The surface this minibinder covers, on a HIT domain-containing protein from Actinomycetes, is made of an exposed strand, the helices beside it and several surrounding loops. A strand of the 70-residue binder pairs with that target strand through backbone hydrogen bonds.

Target sequence: MVPGKVLVAPRAHVEHAVRDLDEDAYLRLMRTVRRIALAVEAVVPSERTYLLSLGSRQGNAHLHWHIAPLPPGTPYEQQQYHALMTENGVIPWSAQQAADLAGRLRAVLSAHA

Starting binder sequence: RIFLDPNDPNAEFLVLILAPAPEGVEVDEDGFAFRDGDGKPVSEEDAEVARSVSKDYPGKYLVLIISLSN

Predicted structure:
């Protein structure tokens, strides 16, 4: 799992990323995902943004999109699925770094307030 | 088909950030503590959404839940 990874989820209980949303709801969700992904790219160094929605029956069935910033210079063998798997290590950042990211994201997103 | 509130588009979605739980933070039986972006308590409803996407992460985590309001 990479530092700066963010999840976007609907408040309403929705499970399947495509078939459980009508077109307008799908487009609103993906517009939000895009908006958040751009905000993350503005504040977290990355060479590539991974976007994925998985879910399973094992307690993570509620629809969520992962926005994962691949750190610059990540060795090839640590990219793609390796970078996304929780089994490949603890998230290498602190609760304070996550709180700082939250503050920076809110500042970027509310620039039009 | 899922109905979402069209009058508050920022109320439709949550943004979540996970980090290892710091020392002294009490976690629930699944290993999670839930807070808003200012470190304050969140509603049970928002905590349940966050729990429903956060299970299967090994260890203990603080989950920051960010509203897109404002």
């Amino acid at each position: 799992m990479v530092p700066g990874k963010v999840l976007v989820a609907p408040r309403a209980h929705v499970e399947h990323a495509v078939r459980d949303l009508d077109e307008d709801a799908y487009l609103r969700l993906m517009r939000t995902v895009r908006r958040i992904a751009l905000a993350v790219e503005a504040v977290v160094p990355s060479e590539r943004t991974y976007l994925l929605s998985l879910g399973s029956r094992q307690g993570n069935a509620h629809l969520h999109w992962h926005i994962a910033p691949l750190p610059p210079g990540t060795p090839y063998e640590q990219q793609q699925y390796h970078a996304l798997m929780t089994e490949n290590g603890v998230i290498p950042w602190s609760a304070q770094q996550a709180a700082d990211l939250a503050g920076r994201l809110r500042a970027v997103l509310s620039a039009h307030a | 088909r899922i109905f979402l509130d069209p009058n508050d588009p920022n109320a439709e979605f949550l943004v979540l950030i996970l980090a290892p739980a710091p020392e002294g933070v009490e976690v629930d039986e699944d290993g999670f503590a839930f807070r808003d972006g200012d470190g304050k308590p969140v509603s049970e409803e928002d905590a349940e959404v966050a729990r429903s996407v956060s299970k299967d992460y090994p260890g203990k985590y603080l989950v920051l839940i960010i509203s897109l309001s404002n």

Every structure and binding outcome here comes from computation, and nothing has been measured. Each round mutates the working design, the best binder so far, and is judged against it.

## Round 1

Q: Binder R1 grazes target D20 and D22, and binder G37 grazes target R106. Binder Y57 rests on target M1 and T86 and hydrogen-bonds to K5. Will the target be bound less tightly after R1Y, G37D and Y57L?

A: No, about equally tightly, by prediction, so the working design stays. Y1 meets target H112 and D37 forms a salt bridge with target R106, but binder D38 loses its own bridge to that arginine and L57 loses its hold. Gains and losses may cancel.

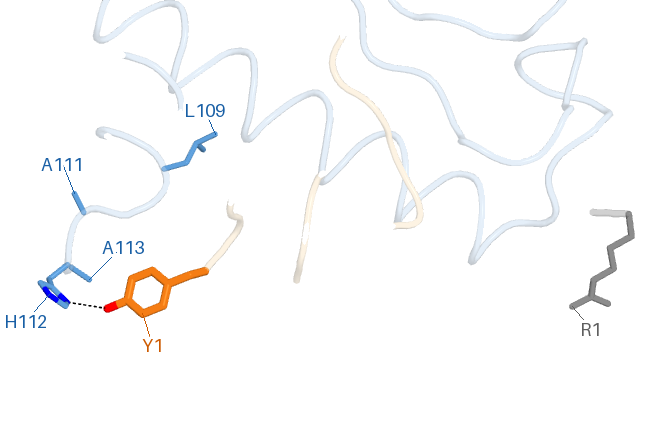
R1Y near target L109, A111, H112 and A113, with the old binder overlaid on the new pose, the old side chain gray, the new one orange and target residues blue. Dashes in these pictures mark polar contacts in a single prediction; the description keeps to bonds found in a majority of the models.

## Round 2

Q: Binder I2, in a loop, leans on target V14. What would you expect I2D to do to binding, if anything?

A: Probably nothing, and it is not kept. The aspartate finds no lasting partner, which suggests the old contact contributes little.

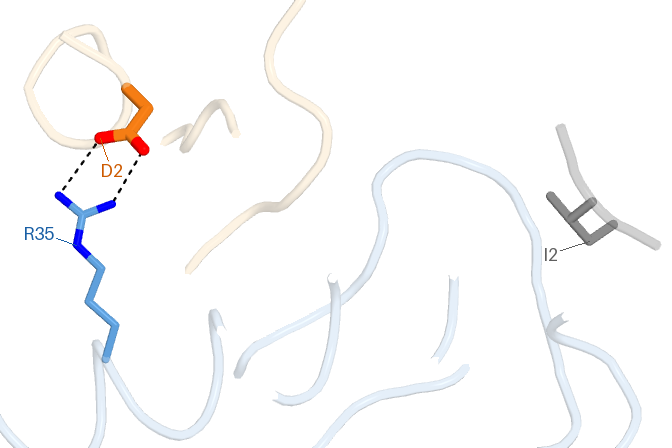
I2D near target R35, with the old binder overlaid on the new pose.

## Round 3

Q: Binder loop residue G37 only brushes target R106. What's the likely effect of G37T?

A: Likely no real change, so glycine stays. Threonine hydrogen-bonds to target R106, but such a bond may merely replace one with water.

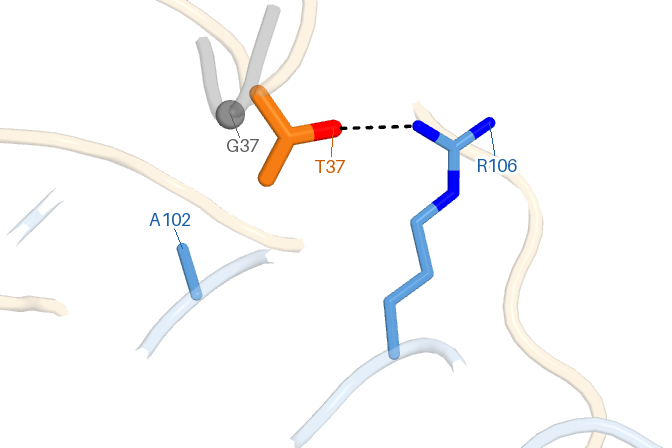
G37T beside target A102 and R106.

## Round 4

Q: Binder V15, on the pairing strand, touches target I36. Will the target be bound less tightly after V15Y?

A: No, predicted binding is about the same, and valine stays. The ring reaches target V8 and L109 as well as I36, while binder I17 loses target V6. There seems to be room for a ring, but no net reward.

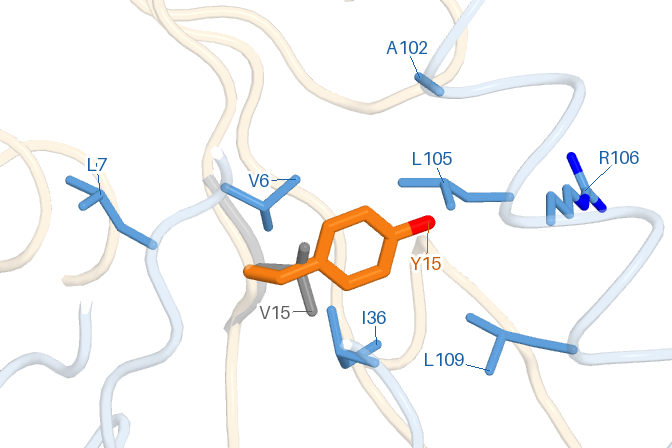
V15Y among target V6, L7, I36, A102, L105, R106 and L109.

## Round 5

Q: Binder L14 pairs backbone to backbone with target A9. What do you expect L14Y to do to binding?

A: Probably strengthen it, by prediction, and this becomes the working design. Tyrosine keeps the pairing and lies against target R11, whose salt bridge switches from binder D46 to E45. Aromatic rings suit arginine's flat, charged end, which may help, as may a new hydrogen bond from binder N70 to target R35.

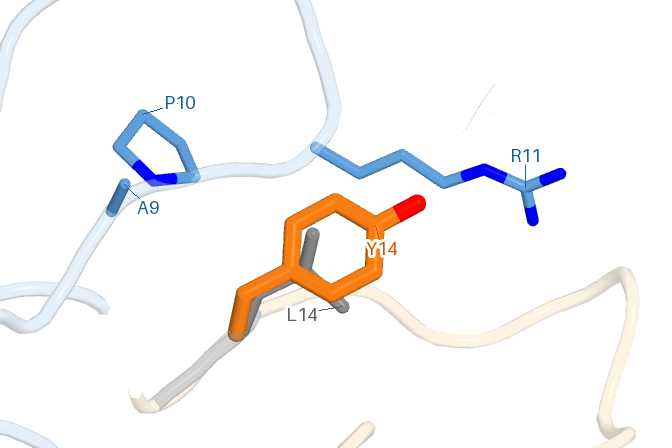
L14Y beside target A9, P10 and R11.

## Round 6

Q: Binder I17, on the pairing strand, nestles among target V6, W93, A98, L101 and A102. What's the likely effect of I17Y?

A: A large loss in predicted binding, so isoleucine stays. Tyrosine trades target A102 for G4. Binder L18 loses its backbone hydrogen bond to target W93, and binder A19 leaves target A95. The ring is probably too bulky for this pocket and displaces the neighboring strand residues.

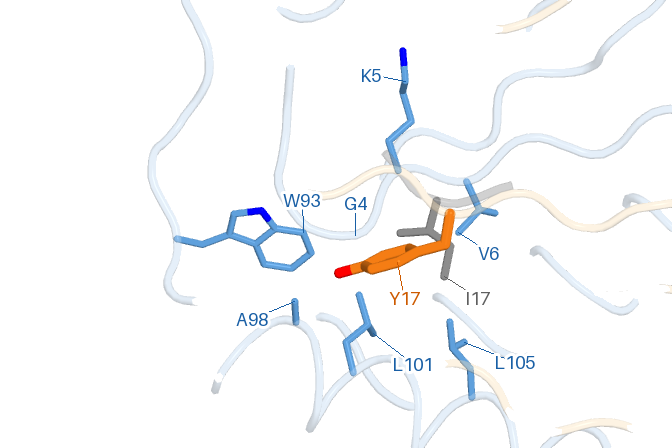
I17Y among target G4, K5, V6, W93, A98, L101 and L105.

## Round 7

Q: Binder S54, in a loop, has no regular partner on the target. Will the target be bound less tightly after S54L?

A: No, about equally tightly in the model, and the mutation is set aside. Leucine only skims target L7, G59 and N60, perhaps burying too little surface to matter.

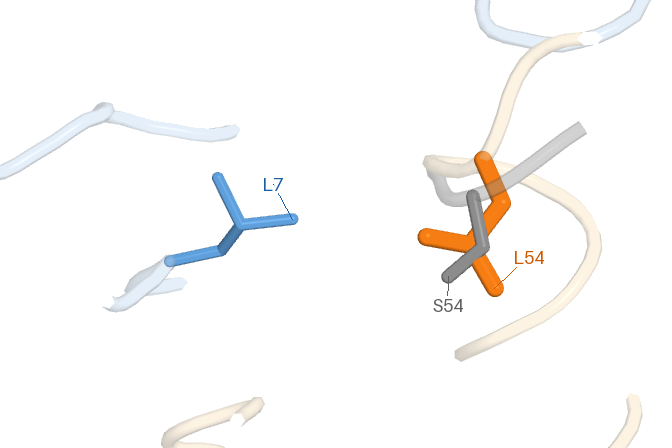
S54L near target L7.

## Round 8

Q: Binder D5 and S54 make no lasting target contact, while binder Y14 pairs with target A9 and lies against R11. What would you expect D5S, Y14L and S54L to do together?

A: Probably strengthen binding, as computed, and all three enter the working design. L14 keeps the pairing but gives up target R11, S5 stays unengaged, and L54 makes only glancing contact. Binder L4, however, now reaches target L105. Removing the adjacent charge might help it settle, but D5S is not tested alone, so the credit belongs to the combination.

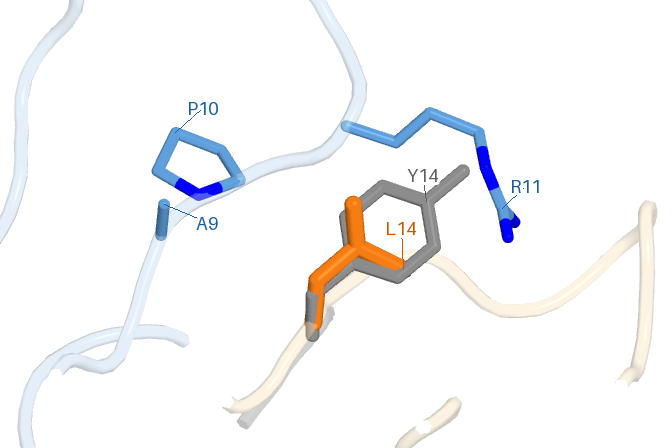
Y14L beside target A9, P10 and R11.

## Round 9

Q: Binder I66, on the last strand, scarcely reaches target A102. What's the likely effect of I66L?

A: Likely no real change, and isoleucine stays. Leucine sits more fully against target A102, but these similar hydrophobic side chains appear interchangeable here.

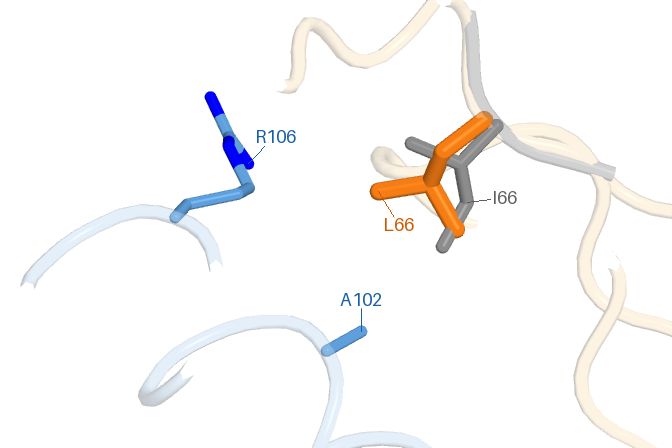
I66L beside target A102 and R106.

## Round 10

Q: Binder L68, on that same strand, rests against target T32 and I36. Will the target be bound less tightly after L68A?

A: No, more tightly, by prediction, and L68A is carried forward. Alanine hardly reaches either residue. Binder V15 shifts from target I36 to V6, and binder I66 settles onto target A102. Trimming the side chain may let its neighbors seat better, though the contacts alone don't establish why.

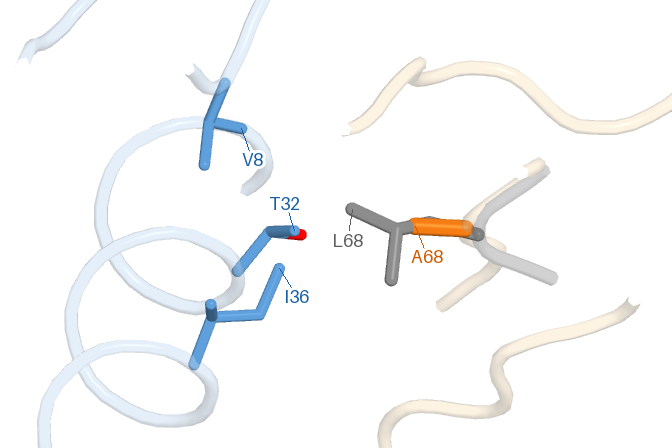
L68A near target V8, T32 and I36.

## Round 11

Q: Binder R1 now hydrogen-bonds to the backbone of target S110, and binder L4 lies against target L105, R106 and L109. The backbones of binder L4 and L18 bond to target R106 and W93, respectively. What would you expect from R1K, L4M and L18M?

A: Probably no change in binding, and none is kept. K1 moves to target A113, and both methionines preserve the leucines' contacts, plausibly because they are similarly sized and hydrophobic.

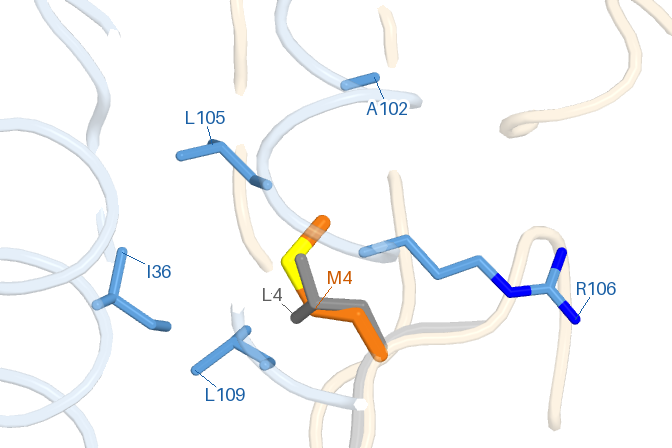
L4M among target I36, A102, L105, R106 and L109.

## Round 12

Q: Binder Y61, on the last strand, leans on target I91. What's the likely effect of Y61D?

A: Likely little change, so tyrosine stays. Aspartate gives up target I91 and just grazes V90, suggesting that this loop contact is dispensable.

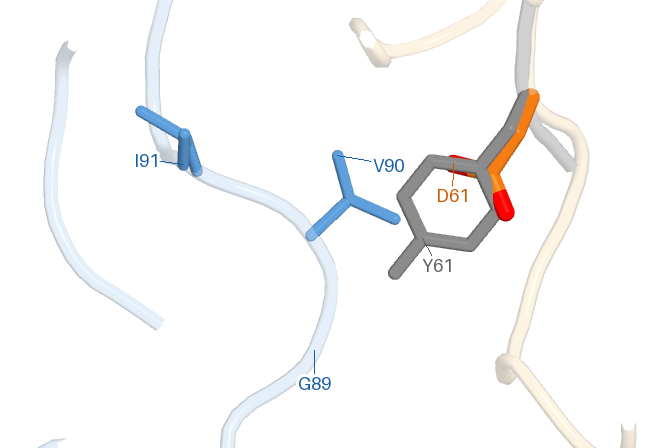
Y61D near target G89, V90 and I91.

## Round 13

Q: Binder F13, on the pairing strand, sits among target P10, R28, L29 and T32. Will the target be bound less tightly after F13Y?

A: No, computed binding is about equal, and phenylalanine stays. Tyrosine hydrogen-bonds to the backbone of target L29 but loses touch with R28, possibly an even trade.

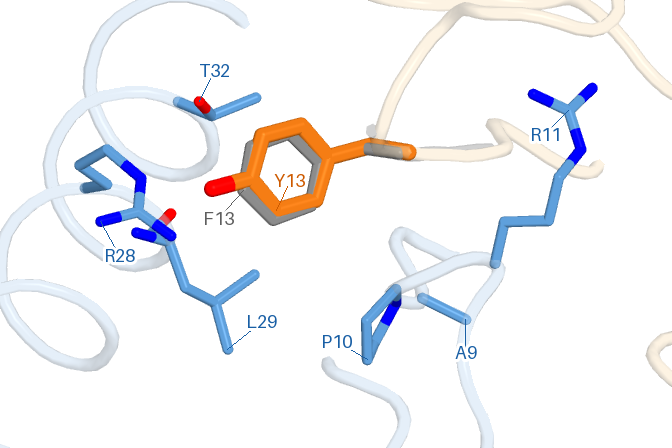
F13Y among target A9, P10, R11, R28, L29 and T32.

## Round 14

Q: Binder A11 bonds through its backbone to target R11, binder L16 pairs with and rests on target L7, and binder I66 touches target A102. What would you expect A11R, L16F and I66V to do to binding?

A: Probably weaken it, by prediction, so they are dropped. F16 keeps the old contacts and V66 adds target R106. The new binder arginine loses the backbone bond and sits close to target R11. Repulsion between like charges is a plausible cause, though it is not isolated.

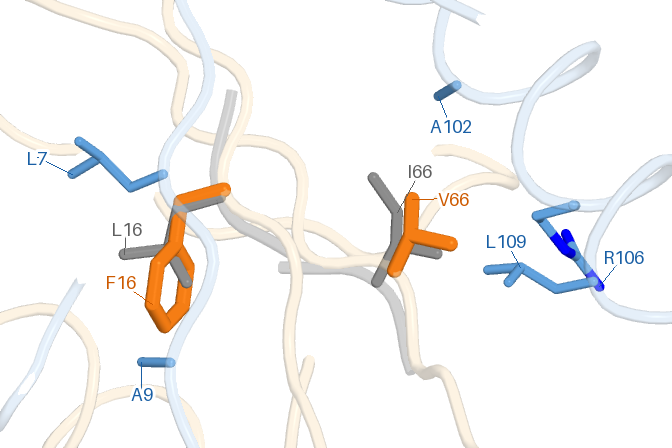
L16F and I66V with target L7, A9, A102, R106 and L109.

## Round 15

Q: Binder F13 touches target P10, R28, L29 and T32. Binder I17 fills the pocket by target V6 and W93, and binder L18 bonds through its backbone to that tryptophan. What's the likely effect of F13L, I17W and L18I?

A: A large loss in modelled binding, and the working design stands. The binder shifts: L13 trades target R28 for L109 and H112, W17 trades target A102 for Q97, and I18 pairs with target K5 instead of bonding to W93. Crowding by the new tryptophan would fit round 6, but the other mutations may contribute.

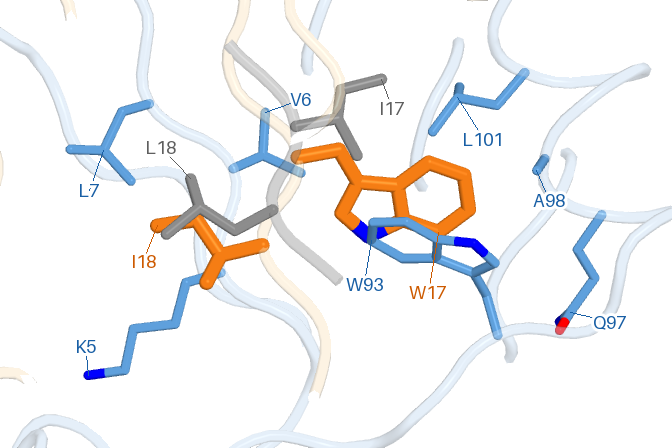
I17W and L18I among target K5, V6, L7, W93, Q97, A98 and L101.

## Round 16

Q: Binder L4, on the first strand, lies against target L105, R106 and L109, with a backbone bond to R106. Will the target be bound less tightly after L4E?

A: Yes, less tightly, by prediction, so leucine stays. Glutamate loses all these contacts, and a regained salt bridge from binder D38 to target R106 does not compensate. A charge probably suits this largely hydrophobic patch poorly, even with an arginine nearby.

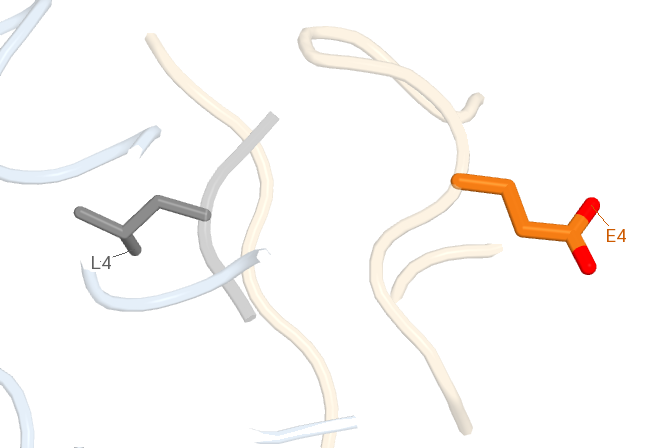
L4E, with the old binder overlaid on the new pose and no target residue near enough to draw.

## Round 17

Q: Binder L4 holds that same patch, binder D8 bonds through its backbone to target R11, and binder P58 brushes target T86. What would you expect L4Y, D8N and P58L to do?

A: Probably weaken binding, as modelled, and they are not kept. In the loops, N8 retains the bond and L58 grazes target N88. Y4 still touches target R106 but loses L105, L109 and the backbone bond. A poorly fitting ring could be responsible, although binder Y57 also loses target T86.

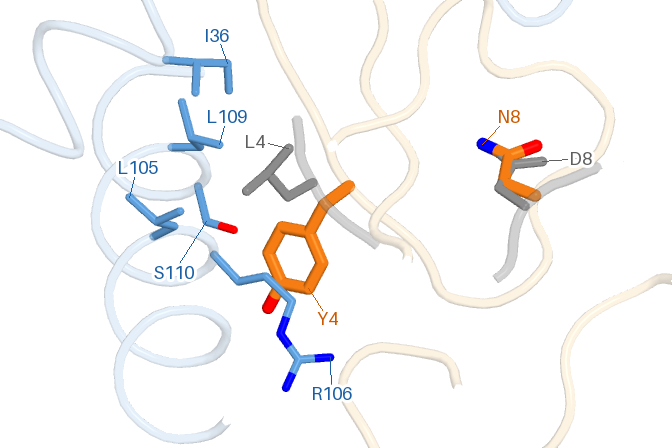
L4Y and D8N with target I36, L105, R106, L109 and S110.

## Round 18

Q: With L68A in place, binder I66 rests on target A102. What's the likely effect of I66L now?

A: Likely no real change, and the working design stays. Leucine adds target R106, while binder V15 moves from target V6 back to I36. Either side chain again seems to serve.

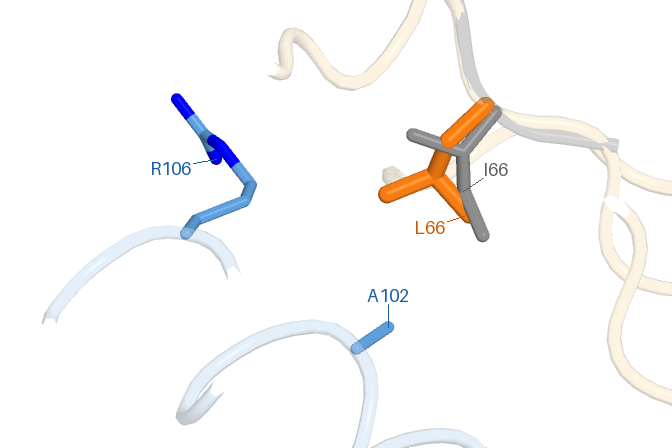
I66L next to target A102 and R106.

## What this target wants

The best design comes from round 10. It carries D5S, S54L and L68A, and its predicted binding is far better than that of the start.

Final binder sequence: RIFLSPNDPNAEFLVLILAPAPEGVEVDEDGFAFRDGDGKPVSEEDAEVARSVLKDYPGKYLVLIISASN

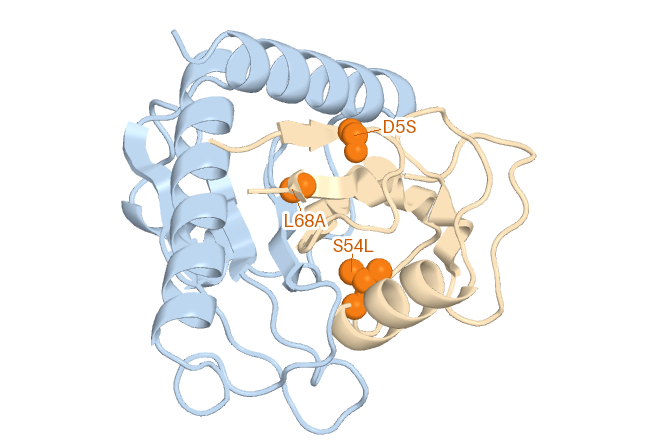
The final complex, with the target pale blue, the binder pale orange and side chains that differ from the start as orange spheres.

The predictions favor a binder whose E12, L14 and L16 pair with the backbone of target R11, A9 and L7, with hydrophobic side chains anchoring that pairing. Binder position 17 suits a compact residue such as isoleucine in the pocket by target W93. Position 4 suits leucine or methionine against target L105 and L109, and position 13 takes phenylalanine or tyrosine beside target P10 and L29. Alanine fares better than leucine at binder position 68, while acidic E12 and D46 complement target R28 and R11.

The predictions disfavor large rings at binder position 17, glutamate at 4 and, less certainly, tyrosine at 4 or a positive charge beside target R11. Binder positions 15, 37, 61 and 66 tolerate the single mutations tried, and an extra contact alone is no assurance of better predicted binding.